Interviewer: This site on the enamine deaminase RidA mixes charged side chains, exposed loop backbone and a few nonpolar patches, so a binder has to replace water on several kinds of surface at once. We start from a 94-residue minibinder.

The target is: MTVTTTNAAATDTTTDTARARIERVATTPDWYEPYRISQAIRAGGLIFVSGQAGFDEGGGTVDGGFLAQGRQAFRNVERVLAEAGATFADVVKVGIYVRNMAENLDDVIRLREEFLSLPYPADTLVEVSSLARPDWLIEVEVTALDR

The starting binder is: SIFERAVARARELVERFLSEHLAAMKAADPKGGKKVERALRRLSDLLEAIQEQGEASIAQKRNMEVLFQFLAKHRDNPAVAQVLADLRAQAENI

Predicted starting complex, target first:
Amino acid sequence: MTVTTTNAAATDTTTDTARARIERVATTPDWYEPYRISQAIRAGGLIFVSGQAGFDEGGGTVDGGFLAQGRQAFRNVERVLAEAGATFADVVKVGIYVRNMAENLDDVIRLREEFLSLPYPADTLVEVSSLARPDWLIEVEVTALDR
Amino acid sequence: SIFERAVARARELVERFLSEHLAAMKAADPKGGKKVERALRRLSDLLEAIQEQGEASIAQKRNMEVLFQFLAKHRDNPAVAQVLADLRAQAENI
Repeated sequence: MTVTTTNAAATDTTTDTARARIERVATTPDWYEPYRISQAIRAGGLIFVSGQAGFDEGGGTVDGGFLAQGRQAFRNVERVLAEAGATFADVVKVGIYVRNMAENLDDVIRLREEFLSLPYPADTLVEVSSLARPDWLIEVEVTALDR
Repeated sequence: SIFERAVARARELVERFLSEHLAAMKAADPKGGKKVERALRRLSDLLEAIQEQGEASIAQKRNMEVLFQFLAKHRDNPAVAQVLADLRAQAENI
């Protein structure tokens, strides 16, 4: 009979706290919250950083063309990583999404030199026809170890 | 050289904190002590790489500054404040 009595005992706090955690990482201000995007998520021993474009704190696209936008995108990633307690040294995968690849490939290599060091992360580099805003030329996402 | 001495001194400062101050900090502030330990061990790894290279890359200098900012969040601890100040002084020559 006594089905009702024993299921309550299975609710000890150890089992409740063992469920997998998903933790949002946010800077102040959180420039992605209005768009229903987390800046980063910690889960499973990893930090997943949403793609960052070359925008400043006010949300405006920085001047100076591809390389300036690329530096700003990487700096935005750096700032979000820092909020999670990480640096680019913790990054294991980089995704780089660019417009006008033929014109800009050398600048991508320069950006990697400026922000990444040995051992270099795994990488995806692709050309896209557009990003979320028409003046964005590059977007960068990373996955980092949470260590 | 000035560079080599600065790197060696910075590594010594990190190791001294880990051996002499970390345990007391963790006893008084377990979460803060864990964060400071994490930052210092990463800084130790970074300084080792810089020493082996004989120079610091732009990326490594950026990472060093981020780690200093992690430490700065805990400068209410006098030992953290002191090691951070000493590390920043050495970083001027790295």

Designer: The structures here are modelled, and every statement about binding is a prediction drawn from them, not a measurement.

Interviewer: The first mutant makes two replacements in the binder's second helix, Arg38→Ser and Ala49→Gln. What happens?

Designer: Arg38 forms a salt bridge with target Asp146 and hydrogen-bonds to the backbone of target Arg147, but lies near the target's positive Arg42. Ala49 makes no lasting contact. Predicted affinity increases, and this becomes the current lead. Ser38 only grazes target Gly85 and Arg147, and Gln49 has no steady partner here. Relief of charge repulsion may help, though neither replacement can be credited alone.

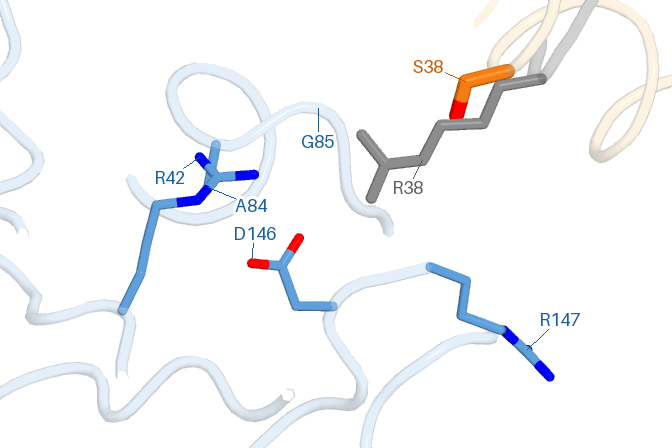
Arg38→Ser is shown near target Arg42, Asp146 and Arg147, with the old side chain gray, the new one orange and target residues blue. These views use one predicted model apiece and draw its polar contacts as dashes; only those that persist from model to model count as bonds in the text.

Interviewer: In the binder's third helix, Leu67 rests against target Thr87. What about Leu67→Met?

Designer: Predicted affinity decreases, so leucine stays. Methionine touches the same threonine, and the contacts alone do not explain the difference.

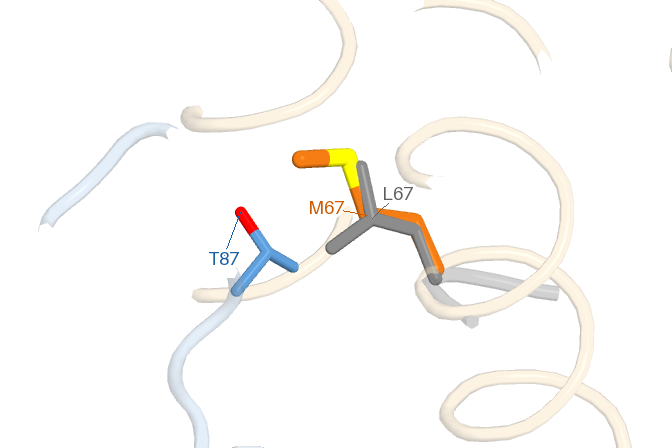
Leu67→Met is shown beside target Thr87.

Interviewer: And Arg62→Ile with Phe70→Asn, on that same helix?

Designer: Arg62 pairs with target Glu78 and lies against Phe115, while Phe70 covers target Ala82, Gly85 and Ala86. Predicted affinity decreases sharply, and neither replacement is kept. No reliable bound arrangement emerges. Giving up a salt bridge and a nonpolar cover together is probably costly, but their shares cannot be separated.

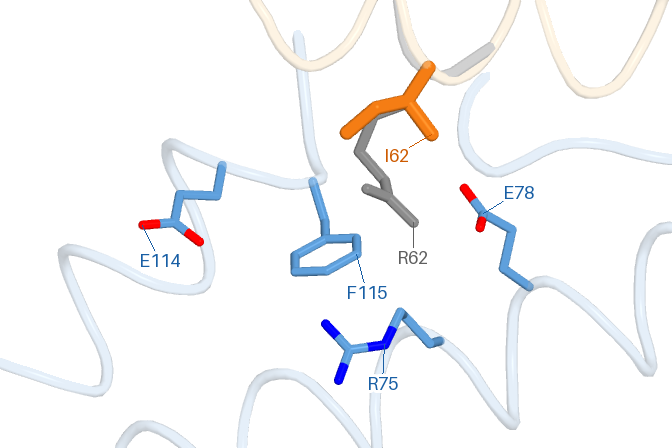
Arg62→Ile is overlaid on the earlier design's pose, near target Glu78 and Phe115.

Interviewer: What does Arg42→Lys do in the binder's second helix?

Designer: This arginine forms a salt bridge with target Asp90 and hydrogen-bonds to the backbone of target Gly85, while pressing against the like-charged target Arg147. Predicted affinity increases, and Lys42 joins the current lead. Lysine keeps those bonds and also hydrogen-bonds to the Arg147 backbone. Its compact charged group probably sits more easily beside that arginine.

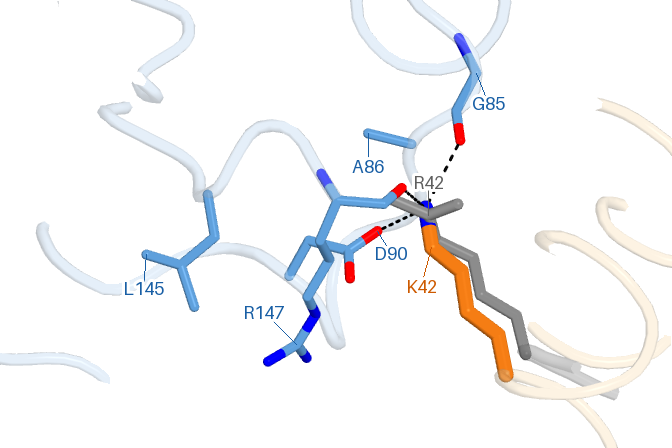
Arg42→Lys is shown with target Gly85, Asp90 and Arg147.

Interviewer: Nearby, binder Ser44 has no steady contact with the target. How does Ser44→Ala fare?

Designer: Predicted affinity is essentially unchanged, and serine stays. Alanine finds no partner either, as suits a position outside the interface.

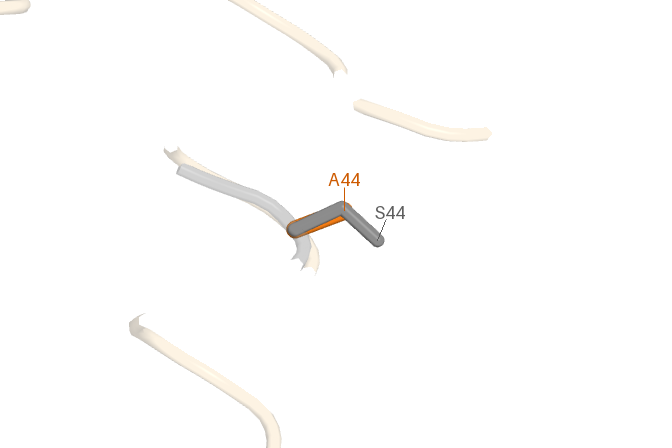
Ser44→Ala is shown with no target residue close enough to draw.

Interviewer: What about Phe70→Met, where the ring covers target Ala82, Gly85 and Ala86?

Designer: There is an increase in predicted affinity, so Met70 is carried forward. It covers the same three residues. A flexible nonpolar chain may follow this surface of small residues better than a rigid ring.

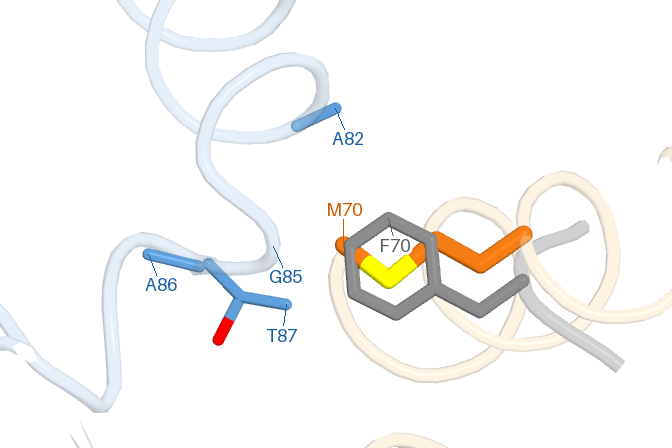
Phe70→Met is shown against target Ala82, Gly85 and Ala86.

Interviewer: Binder Lys42 links target Asp90 with the backbone of Gly85 and Arg147. What follows from Lys42→Thr?

Designer: A large decrease in predicted affinity, so lysine stays. Threonine hydrogen-bonds to Asp90 and Arg147 but loses the salt bridge and the Gly85 bond. Binder Lys34, Ser38 and Asp45 gain contacts with Arg147, while binder Gln49 loses a hydrogen bond that it makes in the current lead to the backbone of target Leu118. The added contacts apparently cannot replace lysine's reach and charge.

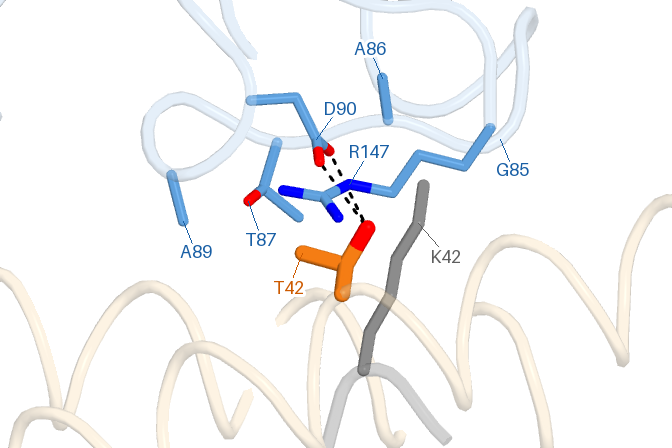
Lys42→Thr is shown among target Gly85, Asp90 and Arg147.

Interviewer: In the third helix, binder Asn63 leans on target Thr87. What does Asn63→Leu give?

Designer: Predicted affinity decreases greatly, and asparagine is retained. Leucine touches target Thr87, Phe88 and Ala89, but binder Val66 loses its contact with Thr87. A branched nonpolar group may disturb its neighbour's fit, or cover polar groups without offering them hydrogen bonds.

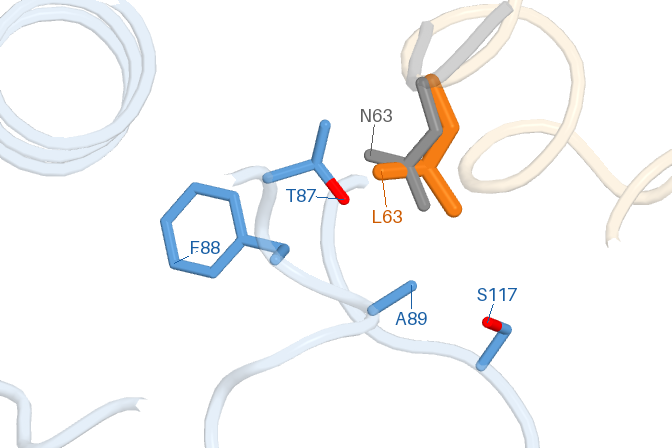
Asn63→Leu is shown with target Thr87, Phe88 and Ala89.

Interviewer: A turn earlier, binder Ala59 sits against target Phe115 and Leu116. What about Ala59→Leu?

Designer: Predicted affinity decreases steeply, so alanine stays. The mutant cannot be placed on the target with confidence. The helix probably approaches too closely here to leave room for leucine.

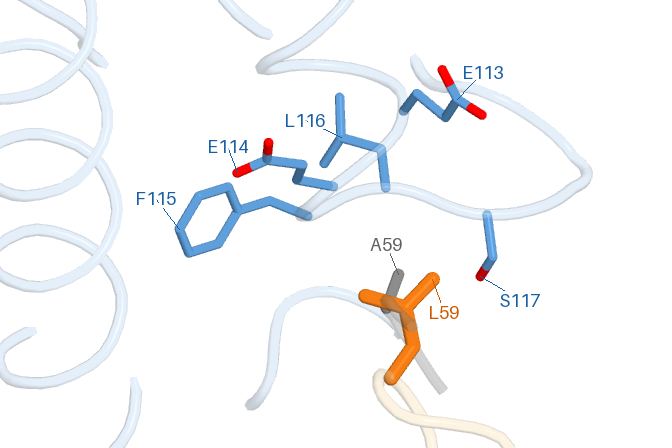
Ala59→Leu is shown beside target Phe115 and Leu116.

Interviewer: Its neighbour Gln60 just brushes target Ser117. How does Gln60→Ser do?

Designer: It brings a large decrease in predicted affinity and is dropped. No dependable binding position is found, and glutamine's faint contact does not explain so large an effect.

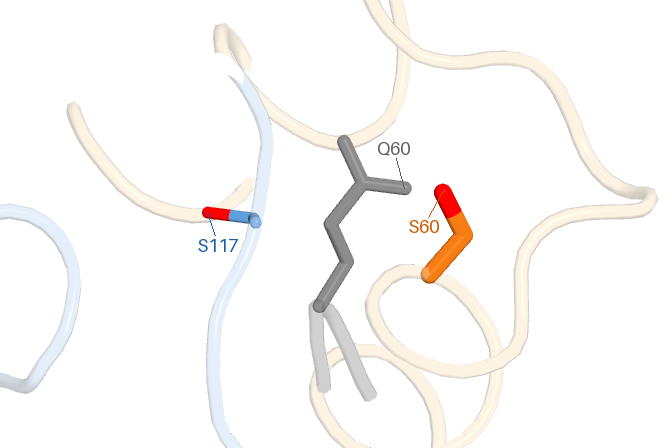
Gln60→Ser is shown near target Ser117.

Interviewer: And Ala59→Asn, where the methyl group meets target Phe115 and Leu116?

Designer: Predicted affinity decreases sharply, leaving alanine in place. Asparagine touches Phe115 and hydrogen-bonds to the Leu116 backbone, but binder Gln49 loses its bond to target Leu118. Since polar and nonpolar replacements both suffer, size is the likely problem.

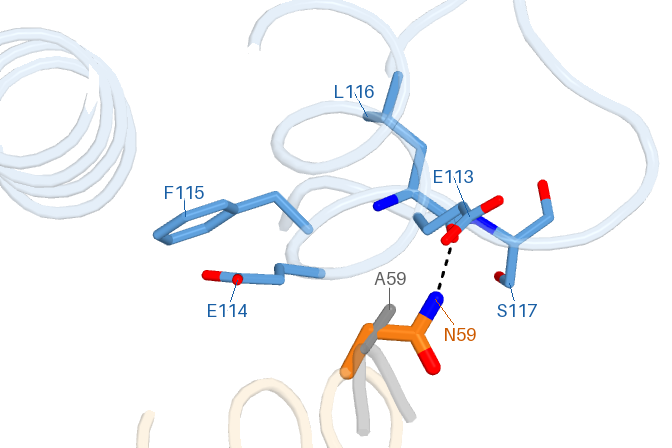
Ala59→Asn is shown beside target Phe115 and Leu116.

Interviewer: What about Asn63→Gln, lengthening the side chain that rests on target Thr87?

Designer: Predicted affinity holds about level, and the current lead keeps Asn63. Glutamine touches target Ala89 and hydrogen-bonds to target Ser117 and the Phe115 backbone. The position seems to accept either amide, with the new bonds perhaps only repaying the cost of displacing water and ordering a longer chain.

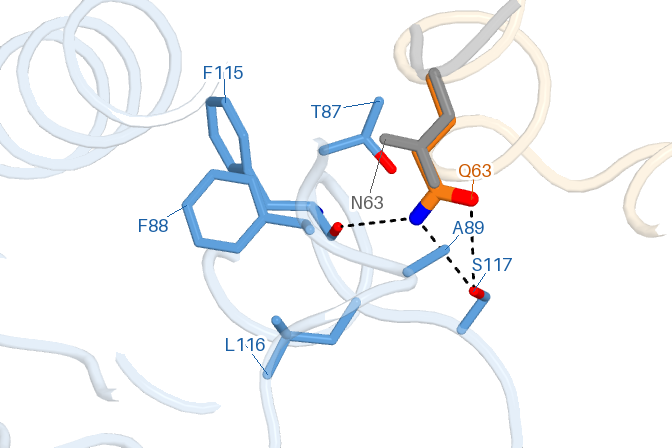
Asn63→Gln is shown with target Thr87, Ala89, Phe115 and Ser117.

Interviewer: Binder Ser57, in the loop before the third helix, skims target Ser117, as Gln60 does. What happens with Ser57→Leu plus Gln60→Asn?

Designer: Predicted affinity decreases greatly, and both are discarded. The bound arrangement is uncertain. The earlier serine result makes position 60 a suspect, but Leu57 could contribute too.

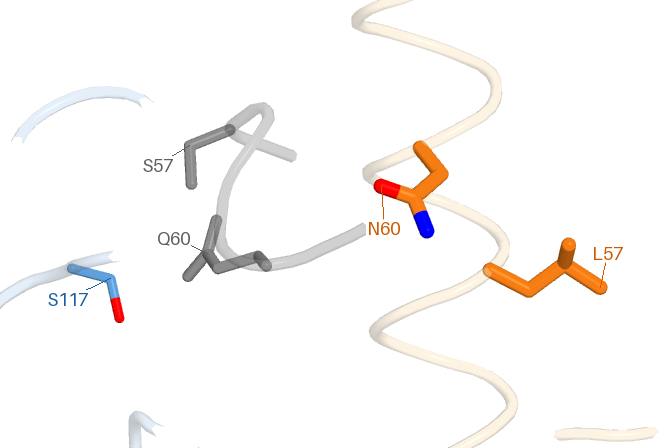
Ser57→Leu and Gln60→Asn are overlaid on the earlier design's pose, near target Ser117.

Interviewer: Lys42→Arg restores the binder's original residue where lysine engages target Gly85, Asp90 and Arg147. What is the result?

Designer: Predicted affinity decreases, so Lys42 remains. Arginine makes the same salt bridge and backbone bonds, but again brings its charge close to that of Arg147. This supports repulsion as the reason lysine is preferred.

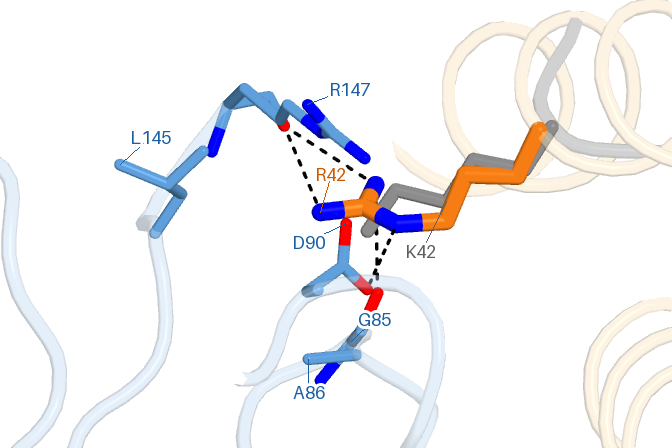
Lys42→Arg is shown with target Gly85, Asp90 and Arg147.

Interviewer: Binder Gln49 hydrogen-bonds to the backbone of target Leu118. What about Gln49→Tyr?

Designer: The mutant shows a decrease in predicted affinity and is set aside. Tyrosine lies against target Pro119 instead, a contact that seems to be worth less than the lost hydrogen bond.

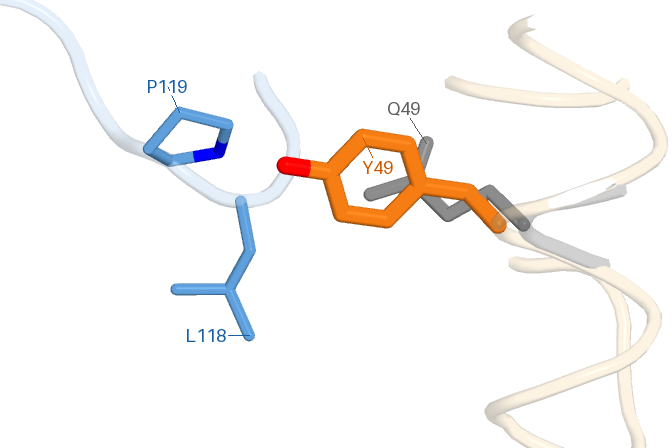
Gln49→Tyr is shown near target Leu118 and Pro119.

Interviewer: And Gln60→Tyr, at that light contact with target Ser117?

Designer: Predicted affinity decreases steeply, so glutamine stays. Tyrosine makes fuller contact with Ser117, while binder Gln49 loses its bond to target Leu118. The ring may shift how the binder meets this loop, though bulk cannot explain the result with serine.

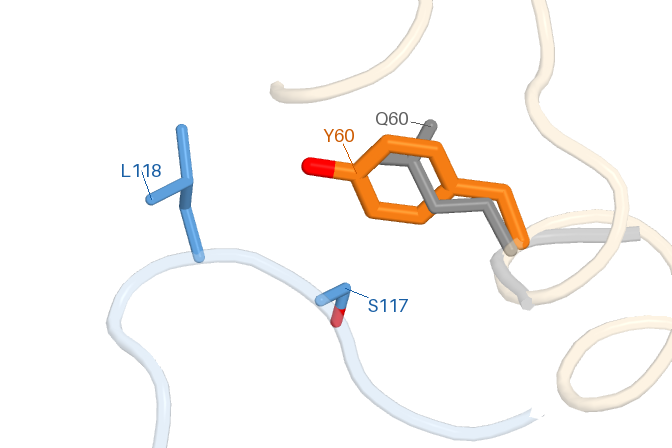
Gln60→Tyr is shown with target Ser117 and Leu118.

Interviewer: What about Lys42→Asn with Gln60→Leu, changing both the partner of target Asp90 and the residue grazing target Ser117?

Designer: The decrease in predicted affinity is large, and neither is kept. Asn42 scarcely reaches target Gly85, Asp90 and Arg147. Leu60 settles against Ser117, and binder Asp45 gains a salt bridge with Arg147. Both positions are sensitive on their own, so either replacement could be responsible.

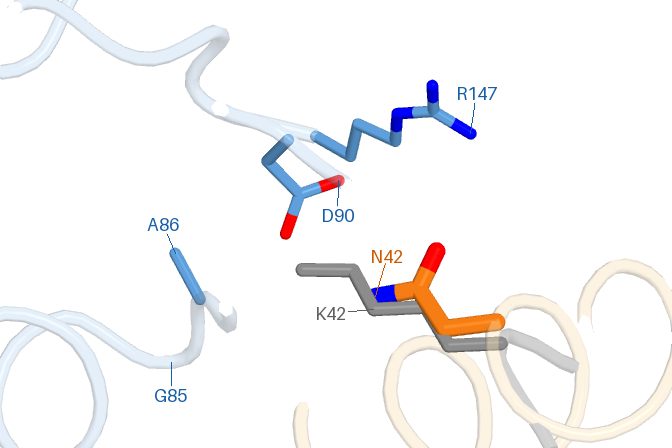
Lys42→Asn is shown among target Gly85, Asp90 and Arg147.

Interviewer: Which design comes out best overall?

Designer: The one carrying Arg38→Ser, Arg42→Lys, Ala49→Gln and Phe70→Met. Its predicted affinity is far above that of the starting binder, and its interface is modelled with confidence.

Its sequence is: SIFERAVARARELVERFLSEHLAAMKAADPKGGKKVESALRKLSDLLEQIQEQGEASIAQKRNMEVLFQMLAKHRDNPAVAQVLADLRAQAENI

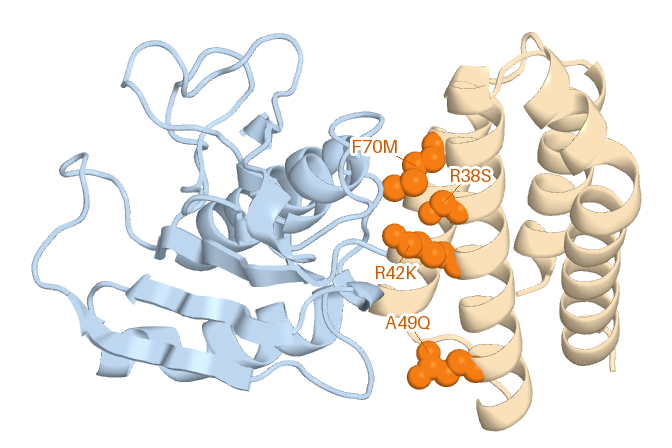
The final complex is shown with the target pale blue, the binder pale orange and the side chains that differ from the start as orange spheres.

Interviewer: So what does this target want from a binder?

Designer: On the binder's second helix, the predictions favor lysine at 42, reaching target Asp90 and the backbone of Gly85 and Arg147, and glutamine at 49, bonding to the backbone of target Leu118. Serine at 38 is supported only in combination with that glutamine.

On the third helix, they favor a small alanine at 59 against target Phe115 and Leu116, glutamine at 60 despite its faint contact, and an amide at 63. Leucine is preferred at 67 on target Thr87, and flexible methionine at 70 over target Ala82, Gly85 and Ala86. Binder Arg62 and Lys73 pair with target Glu78 and Glu83, and binder Ile58 and Val66 add packing, although no mutant isolates these four.

The predictions argue against enlarging position 59, replacing Gln60, putting leucine at 63 or tyrosine at 49, and using either arginine or a short neutral residue at 42. They favor preserving close fit, the Asp90 salt bridge and the backbone hydrogen bonds over simply adding contacts.